# Reading an antibody interface with PurS

The target is the PurS subunit of phosphoribosylformylglycinamidine synthase from Bdellovibrionota: MKVGVRVMPKKDVLDSQGRAVEKTLKHHGKQLLGCRVGKFIELEIDAKDKEEALRKAQEITEFVLYNPLIESYELELQE

The starting binder is an antibody Fv: VH: QVQLVQSGAEVKKPGASVKVSCKAFGYTFTDHAMHWVRQAPGQGLEWVGWISPDGVDTNYAQKFQGRVTMTRDTSISTAYMELSRLRSDDTAVYYCARADGNLLKLDIWGQGTMVTVSS VL: DIQMTQSPSSVSASVGDRVTIACRASESISKHLNWYQQRPGKAPQLLIYAASYLQSGVPSRFSGSGSGTDFTLTINSLQPEDFATYYCQQYHKTPVTFGGGTKLEIK

Modelled complex:
């Protein structure tokens, strides 16, 4: 089963990559209200059902996939 | 051998600034964030802040906001912590410590730099 | 800020004893907790990460457990070199915070 892990900077944390993208777009005359850059990690998990897949994905994510000081995440079953 | 080597002890007067260096050996400097932790004589550990692997982002404990600046020079694998407007209660050993990935474990520590603030 | 409370603040034990040190967080920190050992005059050294994982090179007599707010470090069969101060540290939220330390004294 595939589980997606969407990792985003916390709202009140400096997002240097998003800020750099916004700066470049502004210098080239492109209009936008904001830009936040995250990462998406796809896990292939050997699990018997959706509940086991999500539990295993949560354990893996909490262990190493995000920096809890500056990031948050959401899990998403993939089809 | 993986290690962090810090600059030597400093004696400063109140109101001065200090800049402590931390040179990295034996690992890819740009793969790891650097934390700074201090310890007043006979006291526990106190986190000062960290700087991201690429040096673009910093995060400081509130009590040091406006007085601390963390930088790094990747060409010489060296991190710096500068603390300004020194007070006597800034007297402490200042450690640099490497973070290992997203585990945020501080697995390698420098030997410490004693900063003494007195008249 | 997340306050980390260690108990006891000091403990005396004999070589061969089992020692347990507690660390409590003021709010849930998941398993985002590390343990460090600091010998007198030395920098801290990492023992346990992510609440229960043993750092490479650390003797197997050390173990960690817990999740949420309550954590323990256990030393089985205490050795003379284990005389040190032990700190827990959360990495769940900024600012990173340490417990106040537990000084382990050998009888």
């Amino acid at each position: 089963m595939k589980v997606g892990v969407r990792v985003m900077p916390k709202k009140d944390v400096l997002d240097s990559q998003g800020r750099a993208v916004e700066k470049t777009l502004k210098h080239h005359g492109k209009q936008l209200l904001g830009c936040r850059v995250g990462k998406f990690i796809e896990l292939e998990i050997d699990a018997k059902d959706k509940e086991e897949a999500l539990r295993k994905a949560q354990e893996i994510t909490e262990f190493v996939l995000y920096n809890p000081l500056i990031e948050s995440y959401e899990l998403e079953l993939q089809e | 051998q993986v290690q962090l080597v810090q600059s030597g002890a400093e004696v400063k007067k109140p109101g001065a600034s200090v800049k402590v260096s931390c040179k990295a050996f034996g690992y890819t400097f740009t793969d790891h964030a650097m934390h700074w932790v201090r310890q007043a004589p006979g006291q526990g550990l106190e986190w000062v802040g960290w700087i991201s692997p690429d040096g673009v982002d910093t995060n400081y404990a509130q009590k040091f906001q406006g007085r601390v600046t963390m930088t790094r020079d990747t060409s010489i694998s060296t991190a710096y912590m500068e603390l300004s407007r020194l007070r006597s209660d800034d007297t402490a050993v200042y450690y640099c410590a490497r973070a290992d990935g997203n585990l945020l474990k501080l697995d390698i520590w420098g030997q410490g730099t004693m900063v003494t603030v007195s008249s | 800020d997340i306050q980390m409370t260690q108990s006891p603040s000091s403990v005396s034990a004999s070589v061969g004893d089992r020692v347990t040190i507690a660390c409590r967080a003021s709010e849930s920190i998941s398993k985002h907790l590390n343990w460090y050992q600091q010998r007198p005059g030395k920098a801290p050294q990492l023992l346990i990460y992510a609440a229960s994982y043993l750092q490479s090179g650390v003797p197997s007599r050390f173990s960690g457990s817990g999740s949420g707010t309550d954590f323990t470090l256990t030393i089985n069969s205490l050795q003379p070199e284990d005389f040190a101060t032990y700190y827990c540290q959360q990495y769940h939220k900024t600012p990173v915070t340490f417990g106040g330390g537990t000084k382990l004294e050998i009888k």

Binder residues are marked VH or VL, and numbering runs sequentially along each chain. The site centers on a target loop, Val64 to Ile70, and the helical residues just before it, Glu62 and Phe63. A second stretch of the target, around Val13, Leu14 and Ser16, also forms part of the site.

In the starting design, both CDR3 loops meet target Pro68 and Leu69. VL Ser30 and VL His32 hydrogen-bond to target Glu62, CDR-L2 and CDR-H3 share target Phe63, and CDR-H2 reaches target Ser16 and Ile70. All structures and outcomes here are computed rather than measured. Each design is made from the best design so far and compared with it.

## Around target Phe63

What impact does VH Leu103Ile have on binding strength? Predicted strength is about the same. Leucine at this CDR-H3 position rests against target Phe63, and its isomer isoleucine does too. Neighboring VH Asn102 stops packing against target Val64, at no evident cost. The edit is not carried forward.

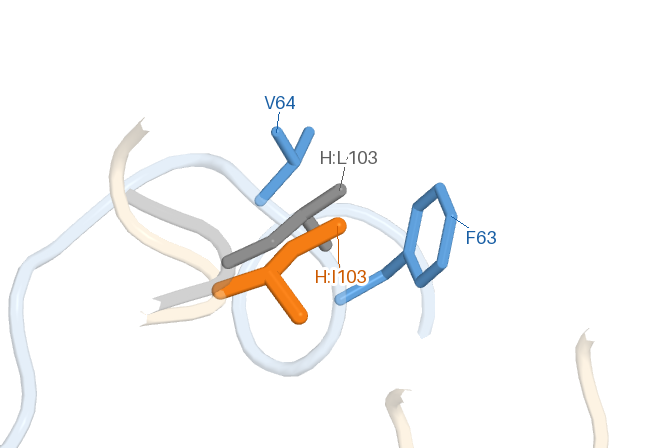
VH Leu103Ile, with the old side chain in gray, the new one in orange, and target Phe63 and Val64 in blue. Each close-up shows one of several predicted models, with close polar atoms joined by dashes; the description keeps to bonds found in a majority of the models.

Is the VL Tyr49Ile design predicted to bind more strongly? No, it appears to bind more weakly. This framework tyrosine has no consistent contact with the target, yet the isoleucine design cannot be placed reliably. The contacts do not explain the loss, though the ring may help support nearby binding loops.

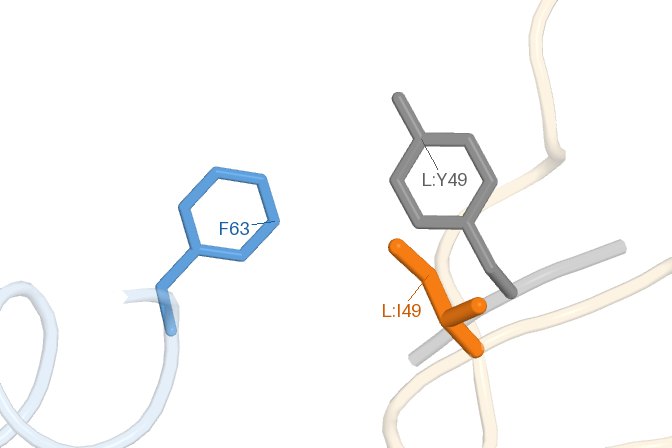
VL Tyr49Ile, shown with target Phe63.

What does VH Leu103His do to affinity? It lowers predicted affinity. Leucine lies against target Phe63, whereas histidine leaves the binding arrangement uncertain. Since isoleucine is tolerated, the rigid imidazole ring may simply be a poor fit for this space.

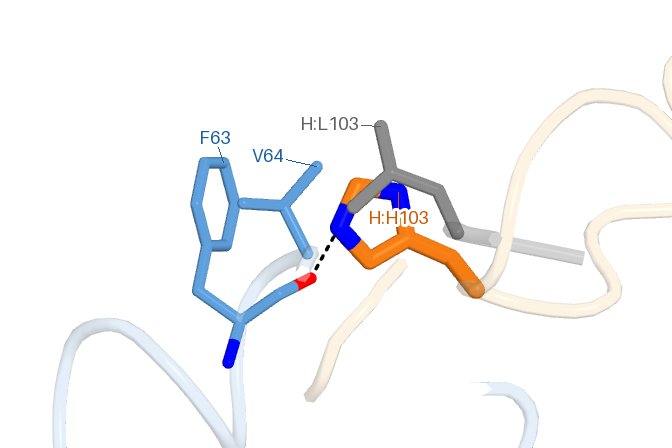
VH Leu103His, shown with target Phe63 and Val64.

Is VL Tyr53Leu + VL Lys93Met harmful or helpful to the complex? Harmful, by prediction. Before the edits, VL Tyr53 in CDR-L2 packs against target Phe63, and VL Lys93 in CDR-L3 only grazes target Leu69. Afterward there is no dependable model of the complex. Losing the contact between aromatic rings is a plausible cause, but the effects of the two edits cannot be separated.

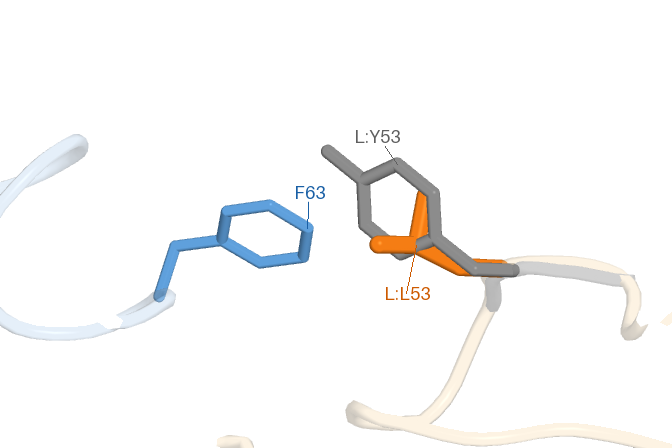
VL Tyr53Leu with target Phe63, the variant superimposed on the earlier design's pose.

## CDR-H2 and target Val13 to Ser16

Does VH Asp57Ile + VL Tyr49Leu strengthen, weaken or preserve binding? It weakens it, by the computed estimate. VH Asp57 hydrogen-bonds to target Ser16, which an isoleucine side chain cannot do, and the framework again loses its tyrosine. The new design's position on the target is unresolved, and either edit could be responsible.

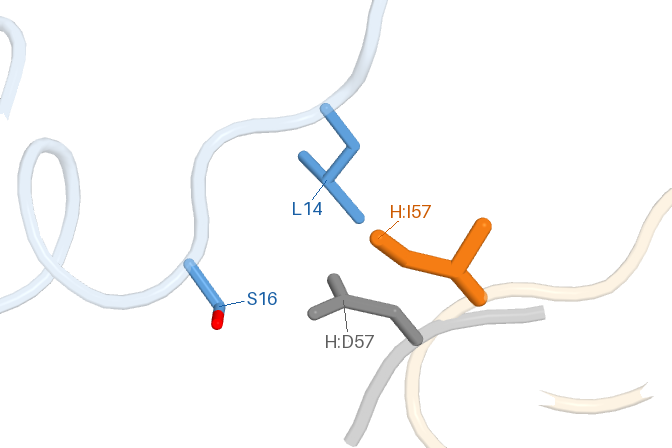
VH Asp57Ile, shown with target Leu14 and Ser16.

How does VH Asp57Asn affect binding strength? Predicted strength increases. The aspartate's bond to target Ser16 gives way to an asparagine bond to the backbone of target Leu14, along with packing against target Val13 and Leu14. VH Val56 also gains contact with that leucine, while VH Asn102 loses its packing on target Val64.

Asparagine is close to aspartate in size, but it is neutral and can donate hydrogen bonds as well as accept them. That may suit a surface of exposed backbone and nonpolar side chains. This becomes the best design so far.

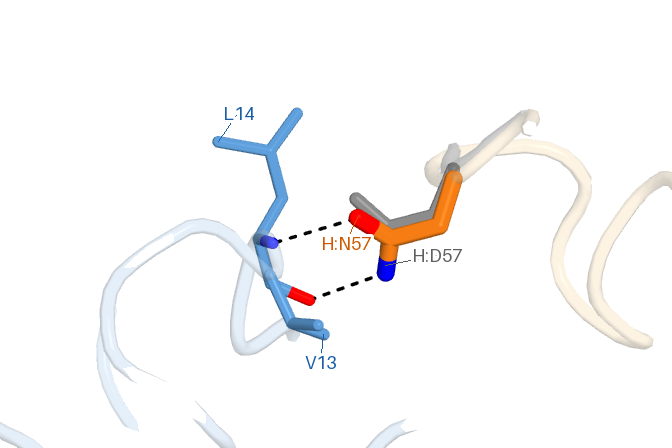
VH Asp57Asn with target Val13 and Leu14, the earlier binder superimposed on the new pose.

## The VL loops along target Glu62 to Ile70

Is the VL Thr94Phe design predicted to bind more strongly? Yes, far more strongly. Threonine at this CDR-L3 position touches target Leu69, while phenylalanine spans both Leu69 and Ile70. VH Asn102 also regains its packing against target Val64. The broad ring probably buries hydrophobic surface that the small, polar threonine cannot reach. The edit joins VH Asn57 in the best design so far.

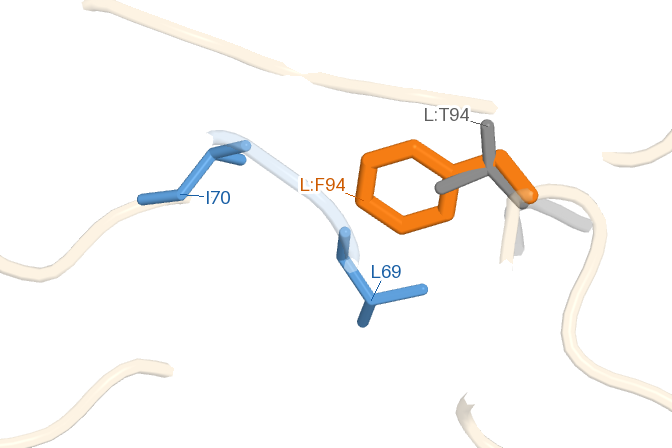
VL Thr94Phe, shown with target Leu69 and Ile70.

What happens to affinity with VL Phe94Val? Predicted affinity falls sharply. Valine keeps the contact with target Leu69 but gives up Ile70. It is nonpolar and shaped much like threonine, which suggests that this position needs reach as well as hydrophobicity.

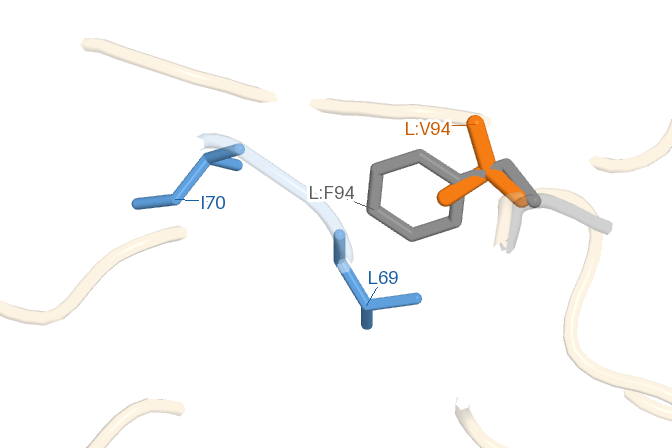
VL Phe94Val, shown with target Leu69 and Ile70.

Does VL His92Val help or harm the complex? It is predicted to harm it greatly. This CDR-L3 histidine only brushes target Pro68 and Leu69, and valine makes similarly faint contact with those residues and target Lys10. The larger changes are in CDR-L1. VL Ser30 loses its hydrogen bond to target Glu62, and VL His32 loses both its bond to that residue's backbone and its packing against target Tyr66. VL His92 may therefore help hold the neighboring loop in place.

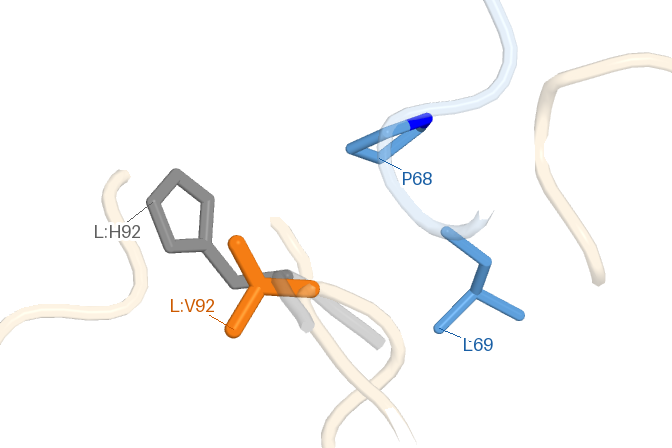
VL His92Val, shown with target Pro68 and Leu69.

Is binding likely to be strengthened, weakened or preserved by VL Phe94Leu? Weakened, by this prediction. Leucine packs against target Leu69 but misses Ile70, which phenylalanine covers. The penalty is smaller than with valine, consistent with a longer side chain replacing more of the ring's bulk. VL Phe94 stays.

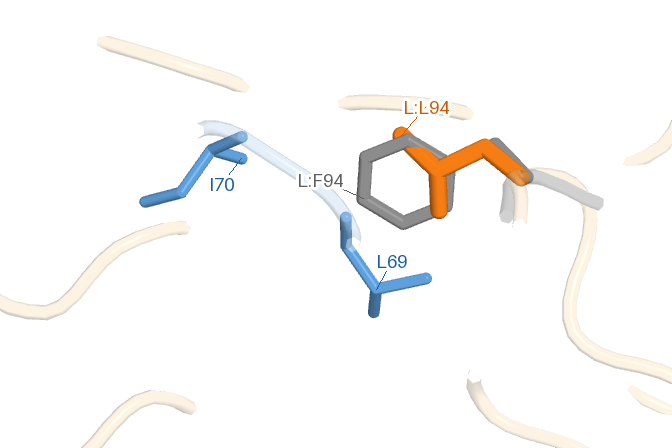
VL Phe94Leu, shown with target Leu69 and Ile70.

What is the impact of VL Ser30Arg + VL Tyr53Met on binding strength? Computed strength decreases. Arginine replaces serine's hydrogen bond to target Glu62 with packing and a salt bridge, and methionine takes over tyrosine's contact with target Phe63. However, VL His32 loses its bond to the target Glu62 backbone and its contact with target Tyr66. These losses may outweigh the salt bridge, though neither edit can be blamed individually.

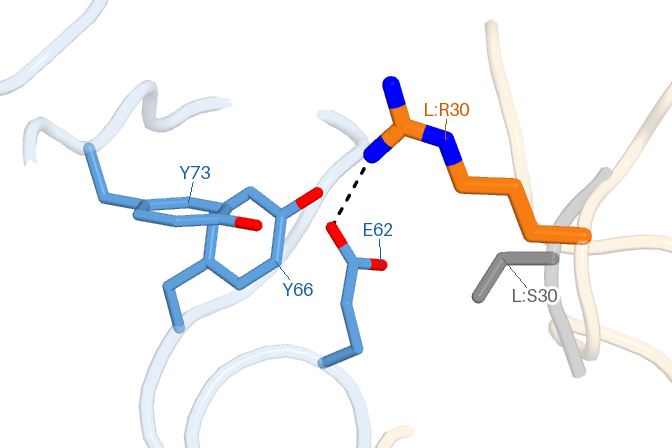
VL Ser30Arg, shown with target Glu62, Tyr66 and Tyr73.

## CDR-H3 and target Phe63 to Leu69

Is the VH Leu103Asn + VH Leu104Gln design predicted to bind more strongly? Yes, it appears to. At VH position 103, packing against target Phe63 becomes a hydrogen bond to its backbone. At VH position 104, glutamine keeps leucine's contacts with target Asn67 and Leu69 but drops Pro68. Nearby, VH Asn102 gains a bond to the backbone of target Asn67 and loses its packing against target Val64.

The amides may suit this stretch because it offers backbone groups for polar side chains to pair with. The gain belongs to the two edits together, and both enter the best design so far.

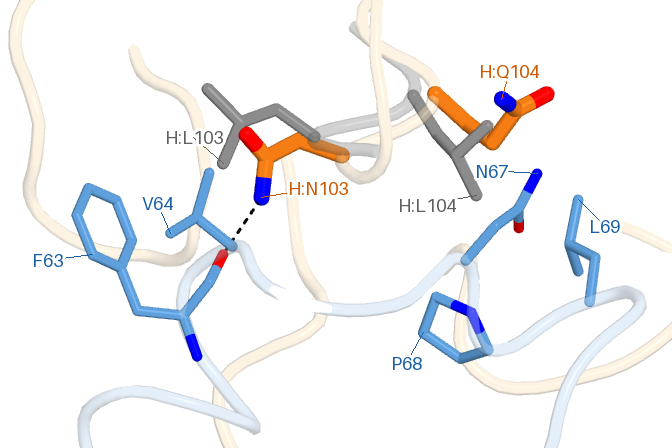
VH Leu103Asn + VH Leu104Gln, shown with target Phe63, Val64, Asn67, Pro68 and Leu69.

## The contacts of CDR-L2, CDR-L3 and CDR-H2

What does VL Tyr53Arg + VL Phe94Val do to affinity? It lowers predicted affinity by a wide margin. The edits remove the rings that lie against target Phe63 and against target Leu69 and Ile70, and no trustworthy bound arrangement emerges. VL Phe94Val alone causes a large drop in an earlier design, so it could account for much of this one. The arginine's share is unknown.

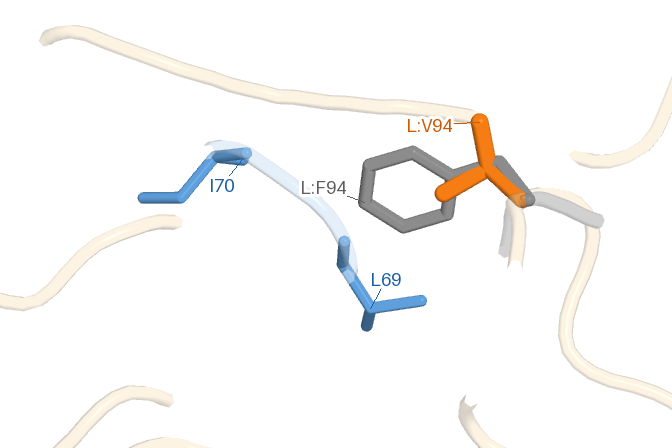
The VL Phe94Val edit of this pair, shown with target Leu69 and Ile70.

Is VH Asn57Asp helpful or harmful to the complex? Harmful, as modelled. Both residues pack against target Leu14 and hydrogen-bond to its backbone, so the contacts do not account for the difference. Charge might: target Asp12 and Asp15 lie close by in sequence and could disfavor another carboxylate.

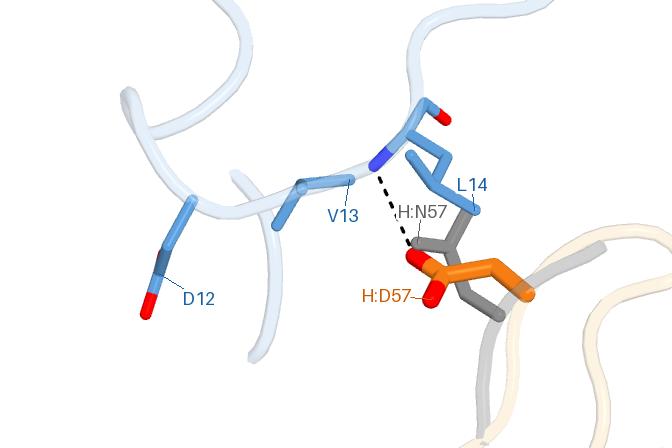
VH Asn57Asp, shown with target Asp12, Val13 and Leu14.

Would VL Tyr53Phe strengthen, weaken or preserve binding? It is expected to roughly preserve it. Either ring rests against target Phe63, suggesting that the tyrosine hydroxyl contributes little. The best design so far keeps its tyrosine.

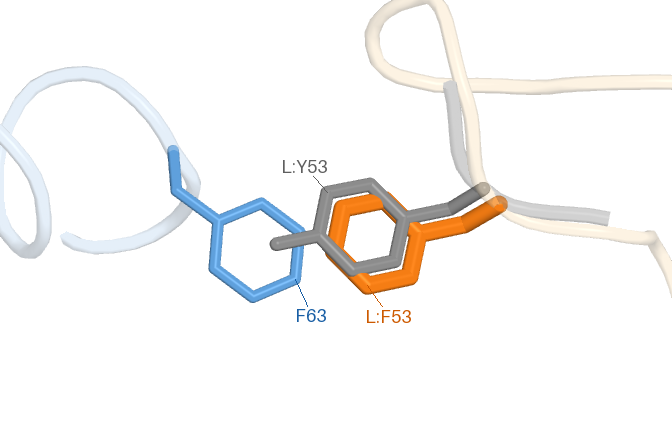
VL Tyr53Phe, shown with target Phe63.

How does binding strength respond to VH Asn57Ile? Predicted strength decreases. Isoleucine retains asparagine's packing against target Leu14 but loses the hydrogen bond to its backbone. Taken with the aspartate result, this suggests that the position favors a side chain that is both neutral and able to hydrogen-bond.

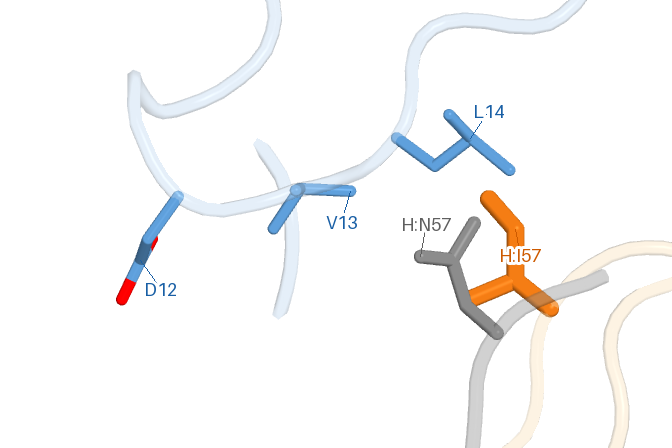
VH Asn57Ile, shown with target Asp12, Val13 and Leu14.

## The whole interface

The best design overall carries VH Asp57Asn + VH Leu103Asn + VH Leu104Gln + VL Thr94Phe, and it is predicted to bind far more strongly than the starting design.

Its sequence is: VH: QVQLVQSGAEVKKPGASVKVSCKAFGYTFTDHAMHWVRQAPGQGLEWVGWISPDGVNTNYAQKFQGRVTMTRDTSISTAYMELSRLRSDDTAVYYCARADGNNQKLDIWGQGTMVTVSS VL: DIQMTQSPSSVSASVGDRVTIACRASESISKHLNWYQQRPGKAPQLLIYAASYLQSGVPSRFSGSGSGTDFTLTINSLQPEDFATYYCQQYHKFPVTFGGGTKLEIK

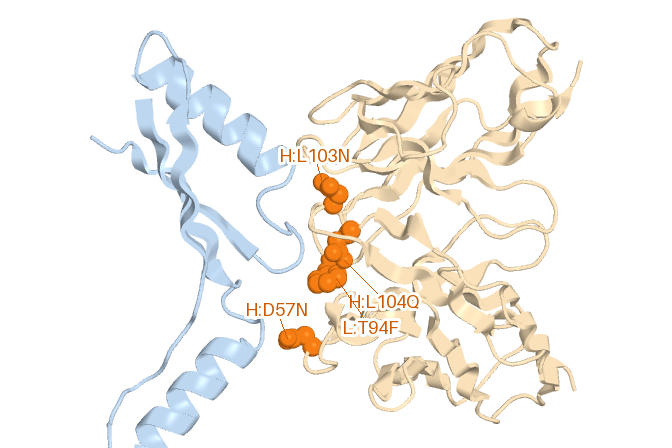
The whole final complex, with the target in pale blue, the binder in pale orange, and side chains that differ from the start as orange spheres.

Against this target, the predictions favor aromatic rings over the hydrophobic side chains. The clearest case is VL Phe94, which covers target Leu69 and Ile70 together. VL position 53 accepts either tyrosine or phenylalanine against target Phe63. VH Trp50 on target Ile70 and VL Tyr91 on target Pro68 fit the same pattern, although neither is varied here.

Along the target's backbone, the predictions favor neutral amides: VH Asn57 at target Leu14, and the VH Asn103 and Gln104 pair beside VH Asn102, along target Phe63 to Leu69. They also favor keeping VL Ser30 and VL His32 bonded to target Glu62.

The choices to avoid, by these predictions, are smaller side chains at VL 94, aspartate or isoleucine at VH 57, and histidine at VH 103. VL Tyr49 and VL His92 are best retained too, since replacing them lowers predicted affinity even though they have little direct contact with the target.